# Side-chain swaps in an antibody Fv against a Massilia monooxygenase

The target is a protein from Massilia annotated as an antibiotic biosynthesis monooxygenase, and the sequence used may be a single domain of it.

Target sequence: MTGTAFIITFTTRPEAASDFRAMLENLKRDLPAVAGCRGVSIFRAKDDPAVFTLVEQWDSEQAHKAHIDRLTGSGGWDAIAACLLEPPSGRYVSQL

Starting antibody Fv: VH: EVQLVQSGPELKKPGASVKVSCKASGYRIELYSTNWVRQAPGQGLEWMGWILGALDTTTYADDFKGRFVFSLDTSVSTAYLQISSLKAEDTAVYYCERSPNTDNWGQGTLVTVSS VL: DIQVTQSPSSLSASVGDRVTITCITSTDVNNYLNWYQQKPGKVPKLLISGASTLQPGVPSRFSGSGSGTDFTLTISSLQPEDVATYYCLQGDDAVLTFGQGTKVEIK

Structure prediction before any mutation:
């Protein structure tokens, strides 16, 4: 029993889906290097090219919050938010 | 067009509470952080913290942990700053700002705390 | 917390002078450093984001430079309307920090 997982689903504006996918490919490479991140799996909905789900593995919820805070403060979140049609849906989960 | 409109000036006594509002238009307030910035008379800008509804996170600078509470009401597109147990040193202009790295500021709200 | 040291705290210069203001951060902020202008009685205005990106509508006499821990705002030819206090803001940390400000006056 170590760490926590965060599942988040993004819904983009249709015209932003391609740019968002490119952003996620960079994130897939870069996120595992962030302090406290153990990895990420990225999924695209088969029935909607504008819907993406991430499963992120973190050492703790605190490590994930620290990442969110840096993403927000640096302006990185603003780039994500500009692509979105609606607020993302995210939650911490435990593996059964 | 993005706009942030803040509530009017407040005159309060020490020990009271105040709630400053910041109404956003032109965007969904929960998608972007709302930053709060304080400026005491004749002093510089102090970042107080932010609230980001989309990721359910709130962060306070150390000097603002405790008596300062940020909240959102998305049904009226409004962010709030509540200050409890007001002290004379809380006298300042309080600004809301959408996200760092943008140029979207409220007009400021003067809170005056005097006995 | 990242410390931000802004210098000078005030300066007085003639119209047409080149003015430089510096911010030094205690750690590398990865160019997440903004510059703001606040004219007396007005709300702050973002001039430069990301250390060097000039914001729309900002006169080209303003520029930002630097990287890592050392950052500079330059006004190439000071104008009367540039009388203001200037602030830097670091944005690479969970907690943001303003510099203490630089008051610019015309002598």
């Amino acid at each position: 029993m170590t760490g926590t997982a965060f599942i988040i689903t993004f819904t983009t504006r249709p015209e932003a889906a391609s740019d968002f996918r490119a952003m996620l490919e960079n994130l897939k490479r870069d996120l595992p290097a962030v302090a406290g991140c153990r990895g990420v799996s990225i999924f695209r909905a088969k029935d909607d090219p504008a819907v993406f789900t991430l499963v992120e593995q973190w050492d703790s919820e605190q490590a994930h919050k620290a990442h969110i805070d840096r993403l927000t403060g640096s302006g990185g979140w603003d780039a994500i938010a500009a692509c979105l049609l609606e607020p993302p849906s995210g939650r911490y989960v435990s593996q059964l | 067009e993005v706009q942030l409109v803040q509530s009017g000036p407040e005159l309060k006594k020490p020990g009271a509470s105040v709630k400053v509002s910041c109404k956003a238009s032109g965007y969904r307030i929960e998608l972007y952080s709302t930053n709060w910035v304080r400026q005491a008379p004749g002093q510089g800008l102090e970042w107080m913290g932010w609230i980001l509804g989309a990721l359910d996170t709130t962060t306070y600078a150390d000097d603002f942990k405790g008596r300062f509470v940020f909240s959102l009401d998305t049904s009226v597109s409004t962010a709030y700053l509540q200050i409890s147990s007001l002290k004379a040193e809380d006298t300042a202009v309080y600004y809301c700002e959408r996200s760092p790295n943008t140029d979207n500021w409220g007009q400021g709200t003067l809170v005056t705390v005097s006995s | 917390d990242i410390q931000v040291t802004q210098s000078p705290s005030s300066l007085s210069a003639s119209v047409g002078d080149r003015v430089t203001i510096t911010c030094i951060t205690s750690t590398d902020v990865n160019n997440y450093l903004n510059w703001y202008q606040q004219k007396p009685g007005k709300v702050p205005k973002l001039l430069i984001s990301g250390a060097s990106t000039l914001q729309p509508g900002v006169p080209s006499r303003f520029s930002g430079s630097g990287s890592g821990t050392d950052f500079t705002l330059t006004i190439s030819s000071l104008q009367p309307e540039d009388v203001a206090t200037y602030y830097c803001l670091q944005g690479d940390d969970a907690v943001l920090t303003f510099g203490q400000g630089t008051k610019v006056e015309i002598k």

The site is mostly helical surface between target Lys65 and Ala82, followed by a loop running from Leu84 to Pro88. It mixes nonpolar residues such as Ile68 and Trp77 with charged ones such as Asp69, Arg70 and Asp78.

Antibody residues are marked VH or VL and numbered sequentially along each chain, not by an antibody numbering scheme. Residues without a chain label belong to the target. All structures and changes in binding here are computed predictions, not measurements. Each round is compared with the working design, the best one up to that point.

## Round 1: VH L55D

What happens when a leucine in CDR-H2 becomes aspartate?

Result: Predicted binding is sharply reduced. VH Leu55 rests against Ile68 and Trp77, whereas the aspartate variant cannot be placed reliably on the target. The likely cost is trading a hydrophobic contact for a charge that is hard to bury. The swap is dropped.

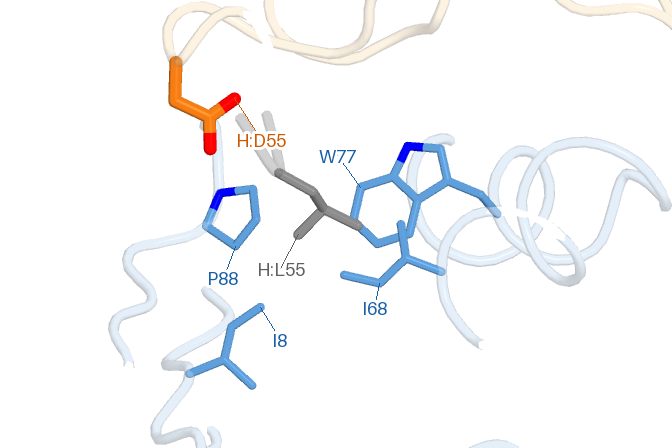
VH L55D laid onto the earlier design's pose near Ile8, Ile68, Trp77 and Pro88, with the old side chain gray, the new one orange and target residues blue. Only one of the repeated predictions is pictured each time, with dashes for its possible hydrogen bonds; the text goes by what most predictions agree on, which may be fewer bonds.

## Round 2: VH Y32F + VH L55E

How does glutamate fare at VH 55, together with phenylalanine in CDR-H1?

Result: The pair ranks far worse, and neither swap is kept. Beforehand, VH Tyr32 lies against Asp78 and Ala81, and VH Leu55 against Ile68 and Trp77. Afterwards, the model finds no dependable binding arrangement. The two effects cannot be separated, but the outcome echoes round 1, suggesting that an acid suits this nonpolar patch poorly even with a longer reach.

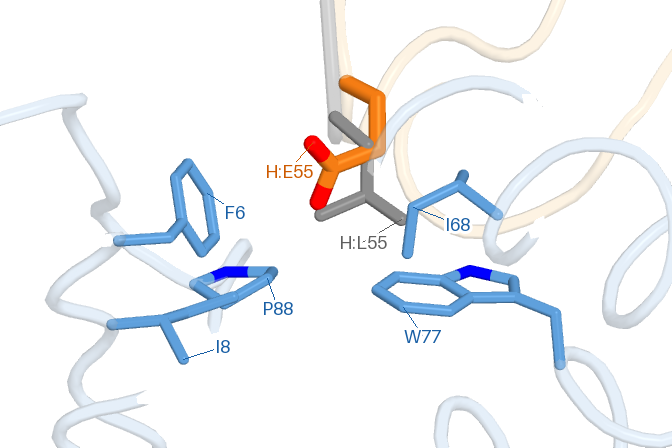
VH L55E with target Phe6, Ile8, Ile68, Trp77 and Pro88.

## Round 3: VH Y32F + VL G91S

What if VH Y32F is paired with a serine in CDR-L3?

Result: The variant is predicted to bind worse and is set aside. VH Phe32 touches Asp78 and Ala81 as the tyrosine does, and VL Ser91 keeps the glycine's backbone-to-backbone hydrogen bond with Ser74. VL Asp92 even gains a salt bridge and a backbone hydrogen bond to Arg70. These contacts do not explain the decline, and neither swap can be singled out.

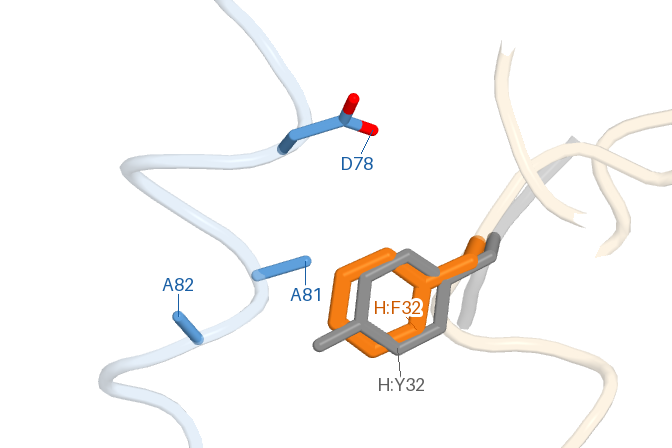
VH Y32F with target Asp78, Ala81 and Ala82.

## Round 4: VL G91E

What does glutamate do in place of this CDR-L3 glycine?

Result: The swap is predicted to be strongly deleterious, so the glycine stays. The backbone hydrogen bond to Ser74 disappears, and VL Glu91 only grazes Gly73, Ser74 and Gly75. VH Tyr32 also loses its contact with Asp78. This stretch of the target offers no positive side chain, which probably leaves the carboxylate without a partner.

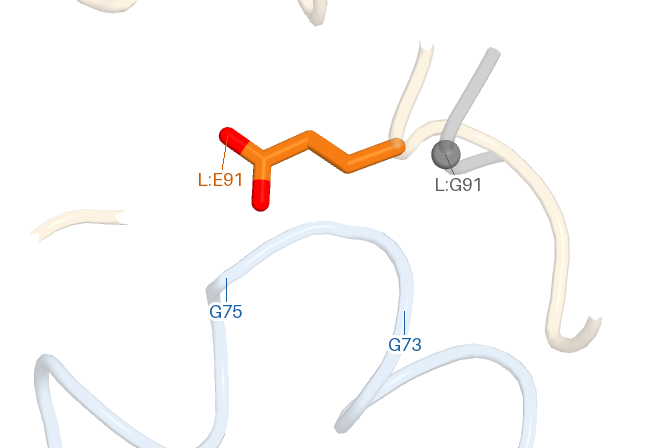
VL G91E with target Gly73 and Gly75.

## Round 5: VH T102N

How does exchanging one small polar residue for another in CDR-H3 affect the design?

Result: Predicted binding is essentially unchanged. Threonine and asparagine alike make only glancing contact with Asp78, so there seems to be little to gain or lose between them. The working design keeps VH Thr102.

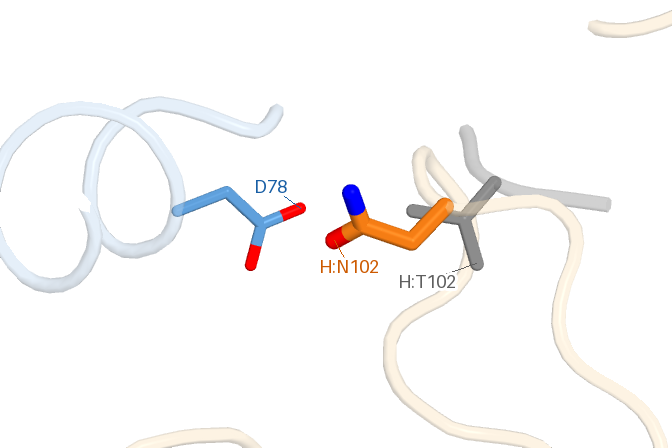
VH T102N with target Asp78.

## Round 6: VL Y32E

What follows from replacing the CDR-L1 tyrosine with glutamate?

Result: This variant ranks far worse and is discarded. VL Tyr32 sits against Ser74, but with glutamate there is no trustworthy model of the complex. A flexible, charged side chain is plausibly a poor substitute for the broad face of the ring.

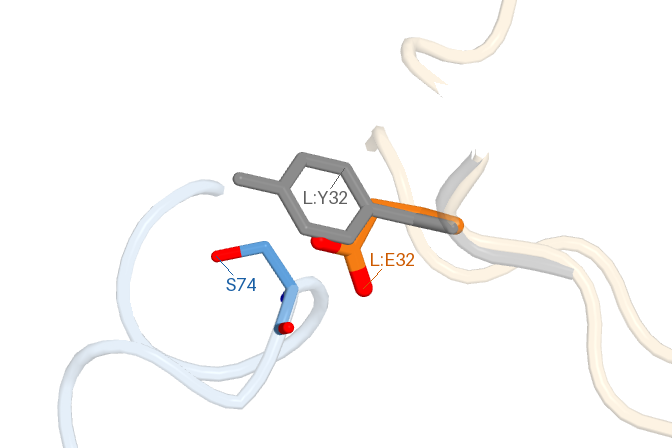
VL Y32E laid onto the earlier design's pose beside target Ser74.

## Round 7: VL G91F

How does phenylalanine fare at VL 91?

Result: Predicted binding is improved, and VL G91F enters the working design. The glycine's backbone hydrogen bond with Ser74 gives way to a packing contact between VL Phe91 and the same residue. An uncharged ring may cover this flat stretch in a way that serine and glutamate cannot.

The heavy chain's contacts shift too, so the benefit may not be purely local. VH Tyr32 gains a hydrogen bond to the Ala82 backbone, VH Leu52 reaches Thr72, and VH Thr57 hydrogen-bonds to Asp69. In exchange, VH Ala54 leaves Pro88, and VH Thr59 loses its hydrogen bonds to Lys65 and Asp69.

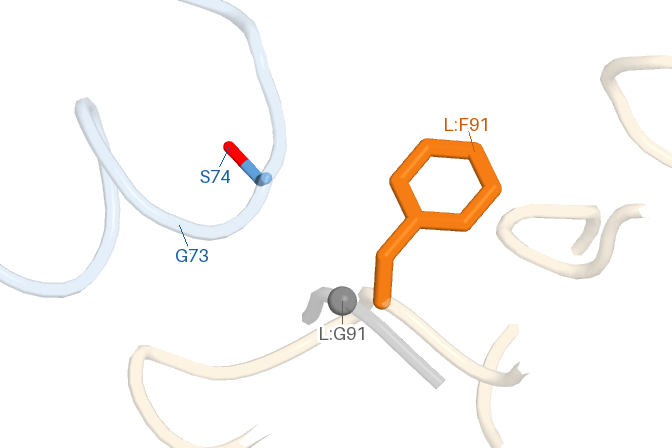
VL G91F with target Gly73 and Ser74.

## Round 8: VL D92E

What is the effect of lengthening the neighbouring acid by one carbon?

Result: The swap is predicted to be beneficial and is carried forward. In the working design, VL Asp92 holds Arg70 through both a salt bridge and a backbone hydrogen bond. Glutamate keeps only the salt bridge, so the list of contacts does not account for the gain. The longer side chain may meet the arginine with less strain.

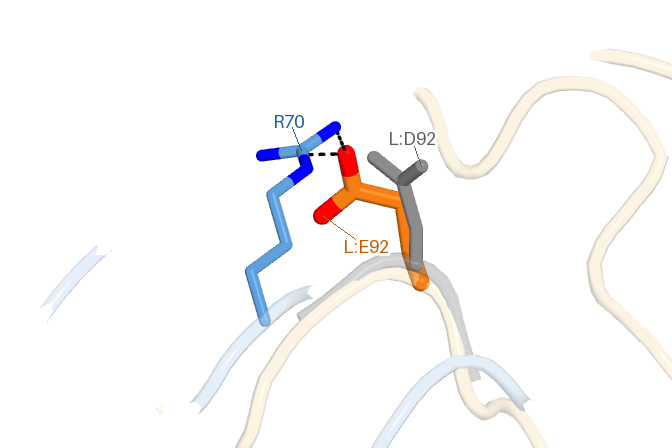
VL D92E with target Arg70.

## Round 9: VL F91E + VL D93H

What happens with glutamate at VL 91 and histidine at VL 93?

Result: Predicted binding is greatly reduced, and both swaps are rejected. The starting point has VL Phe91 against Ser74 and VL Asp93 against Arg70, while the variant's placement is too uncertain to describe. Round 4 makes the glutamate a likely contributor, although the histidine's share is unknown.

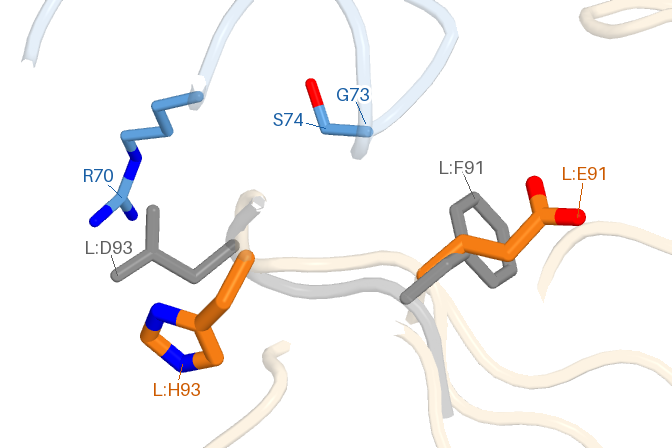
VL F91E + VL D93H laid onto the earlier design's pose near target Arg70, Gly73 and Ser74.

## Round 10: VH T58V + VH P100V

How does the design respond to valines in CDR-H2 and CDR-H3?

Result: It ranks better, and both valines join the working design. VH 58 has no persistent contact with the target as either threonine or valine. VH Pro100 brushes Gly73 and Gly75, and valine adds only a light touch on Ser74. Meanwhile, VL Glu92 picks up a backbone hydrogen bond to Arg70. A subtle adjustment of the loops could be responsible, but neither swap can take the credit alone.

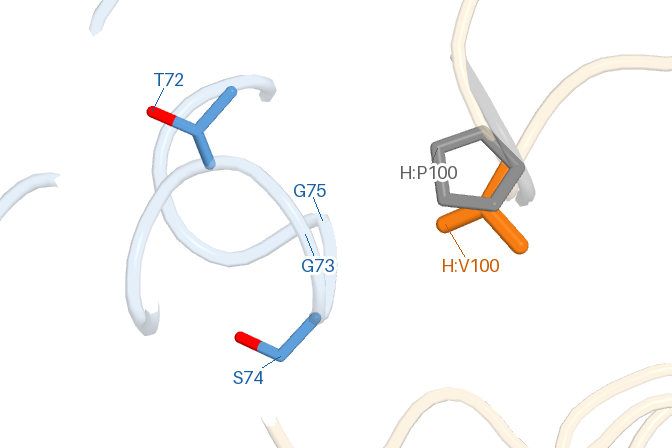
VH P100V with target Thr72, Gly73, Ser74 and Gly75.

## Round 11: VL D93E + VL A94S

What comes of a longer acid at VL 93 and a hydroxyl at VL 94?

Result: The pair is predicted to bind worse and is not adopted. VL Glu93 forms a salt bridge with Arg70, where aspartate simply packs, and VL Ser94 keeps the alanine's contact with Asp69. The contacts leave the loss unexplained. An added salt bridge does not guarantee a better prediction, perhaps because Arg70 already has VL Glu92 as a partner.

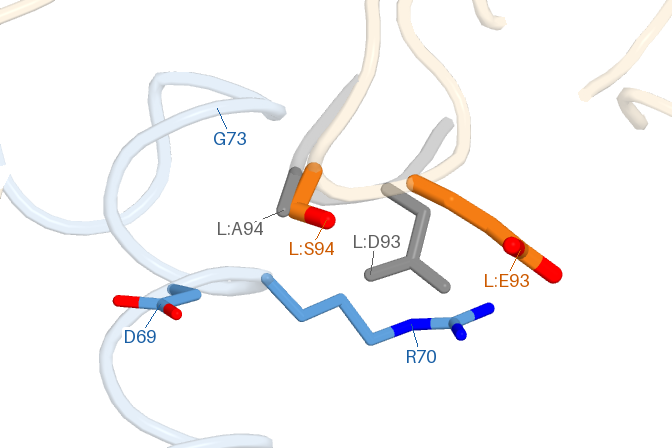
VL D93E + VL A94S with target Asp69, Arg70 and Gly73.

## Round 12: VH S99D + VL D93G

What if CDR-H3 gains an aspartate while CDR-L3 gives one up?

Result: The combination is predicted to be highly deleterious and is dropped. VH Ser99 hydrogen-bonds to Asp78, whereas VH Asp99 presses a negative charge against that same acid. VL Gly93 loses the aspartate's hold on Arg70 and only skims Asp69, Arg70, Gly73 and Ser74. Charge repulsion and lost packing may both contribute.

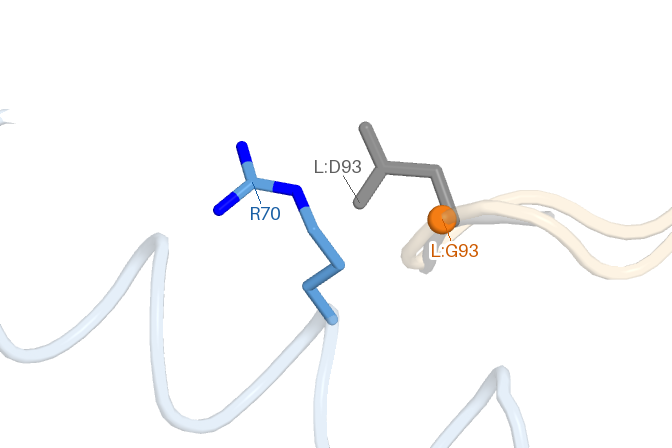
VL D93G with target Arg70.

## Round 13: VH R28Y

How does tyrosine compare with arginine in CDR-H1?

Result: Tyrosine ranks worse, so the arginine remains. VH Arg28 hydrogen-bonds to the Leu85 backbone and lies along Glu86. The ring contacts Glu86 and Pro87 but makes no such bond, and it removes a positive charge beside an acid, either of which could explain the decline. Nearby, VH Leu31 moves from Pro87 to Ala81, VH Ala54 moves from Trp77 to Pro88, and VH Trp50 loses Gly73.

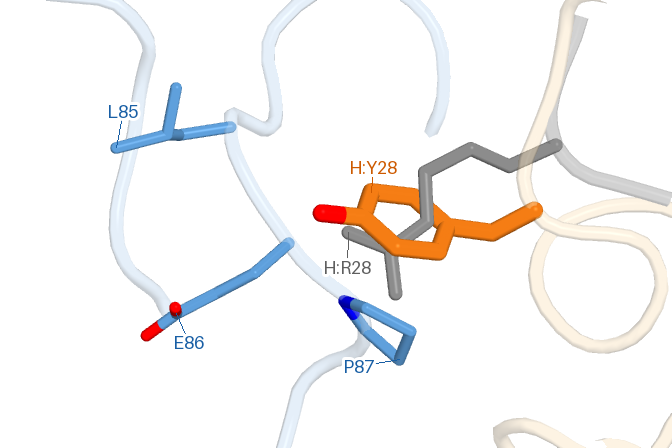
VH R28Y with target Leu85, Glu86 and Pro87.

## Round 14: VL D93K

What does reversing the charge at VL 93 do?

Result: Predicted binding is reduced, and the swap is not kept. The aspartate leans on Arg70, but lysine makes no lasting contact with the target, possibly because the two positive charges avoid each other. VH Val100 settles against Ser74, while VH Trp50 loses its contact with Gly73.

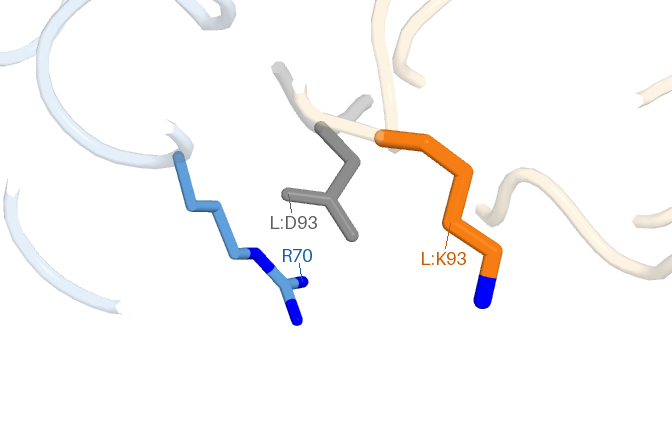
VL D93K with target Arg70.

## Round 15: VH L52Q + VL A94G

How do glutamine in CDR-H2 and glycine in CDR-L3 fare together?

Result: The variant is predicted to bind worse, leaving the working design as it is. VH Gln52 retains the leucine's contacts with Thr72 and Trp77 and adds a hydrogen bond to Thr72, and VH Leu31 gains contact with Glu86. However, VL Gly94 lacks the alanine's packing against Asp69, and VL Asp93 comes away from Arg70. A looser CDR-L3 or a polar amide beside Trp77 could be the cause.

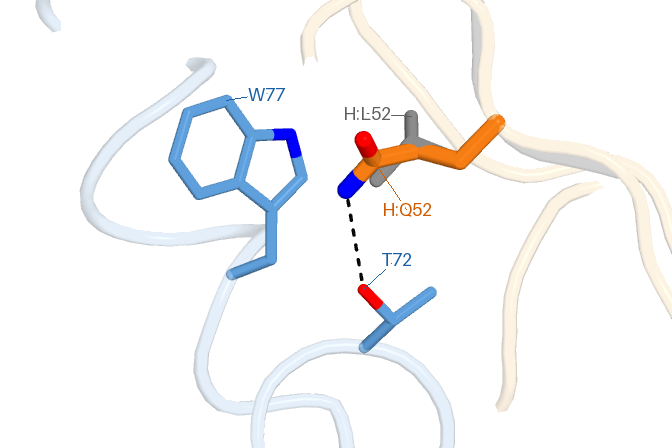
VH L52Q with target Thr72 and Trp77.

## The final design: VH T58V + VH P100V + VL G91F + VL D92E

The best design overall is the one from round 10. It is predicted to bind far better than the starting Fv, and its interface is modelled with confidence.

Final sequence: VH: EVQLVQSGPELKKPGASVKVSCKASGYRIELYSTNWVRQAPGQGLEWMGWILGALDTVTYADDFKGRFVFSLDTSVSTAYLQISSLKAEDTAVYYCERSVNTDNWGQGTLVTVSS VL: DIQVTQSPSSLSASVGDRVTITCITSTDVNNYLNWYQQKPGKVPKLLISGASTLQPGVPSRFSGSGSGTDFTLTISSLQPEDVATYYCLQFEDAVLTFGQGTKVEIK

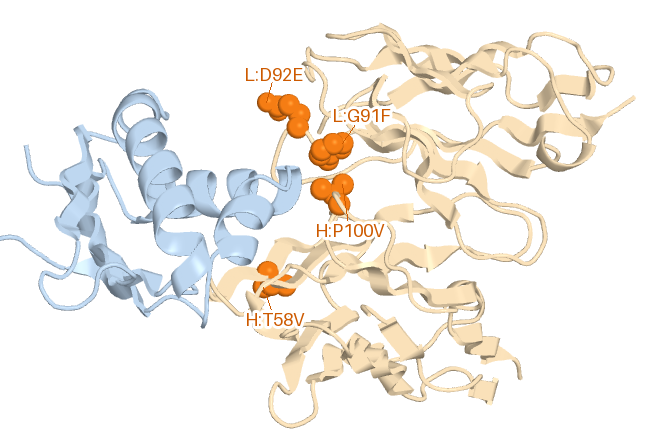
The final complex, with the target pale blue, the binder pale orange and side chains that differ from the start as orange spheres.

## What this target wants from a binder

The predictions favor nonpolar cover for Ile68, Thr72 and Trp77, supplied by VH Leu55 and VH Leu52, with VH Trp50 spanning Asp69, Thr72 and Gly73. At Ser74 they favor aromatic rings, namely VL Tyr32 and VL Phe91.

Around the charged residues, the preferred design has glutamate at VL 92 and aspartate at VL 93 facing Arg70. Small, neutral hydrogen-bonding side chains meet the target's acids: VH Ser99 at Asp78 and VH Thr57 at Asp69. VH Tyr32 and VH Arg28 bond to the backbone at Ala82 and Leu85, and VH Leu31 links Trp77 and Pro87. The valines at VH 58 and VH 100 are supported only as a pair.

The predictions argue against acids at VH 55, VL 32 and VL 91, lysine at VL 93 and tyrosine at VH 28. More tentatively, since these come from paired swaps, they also disfavor an acid at VH 99 and glycine at VL 93 or VL 94.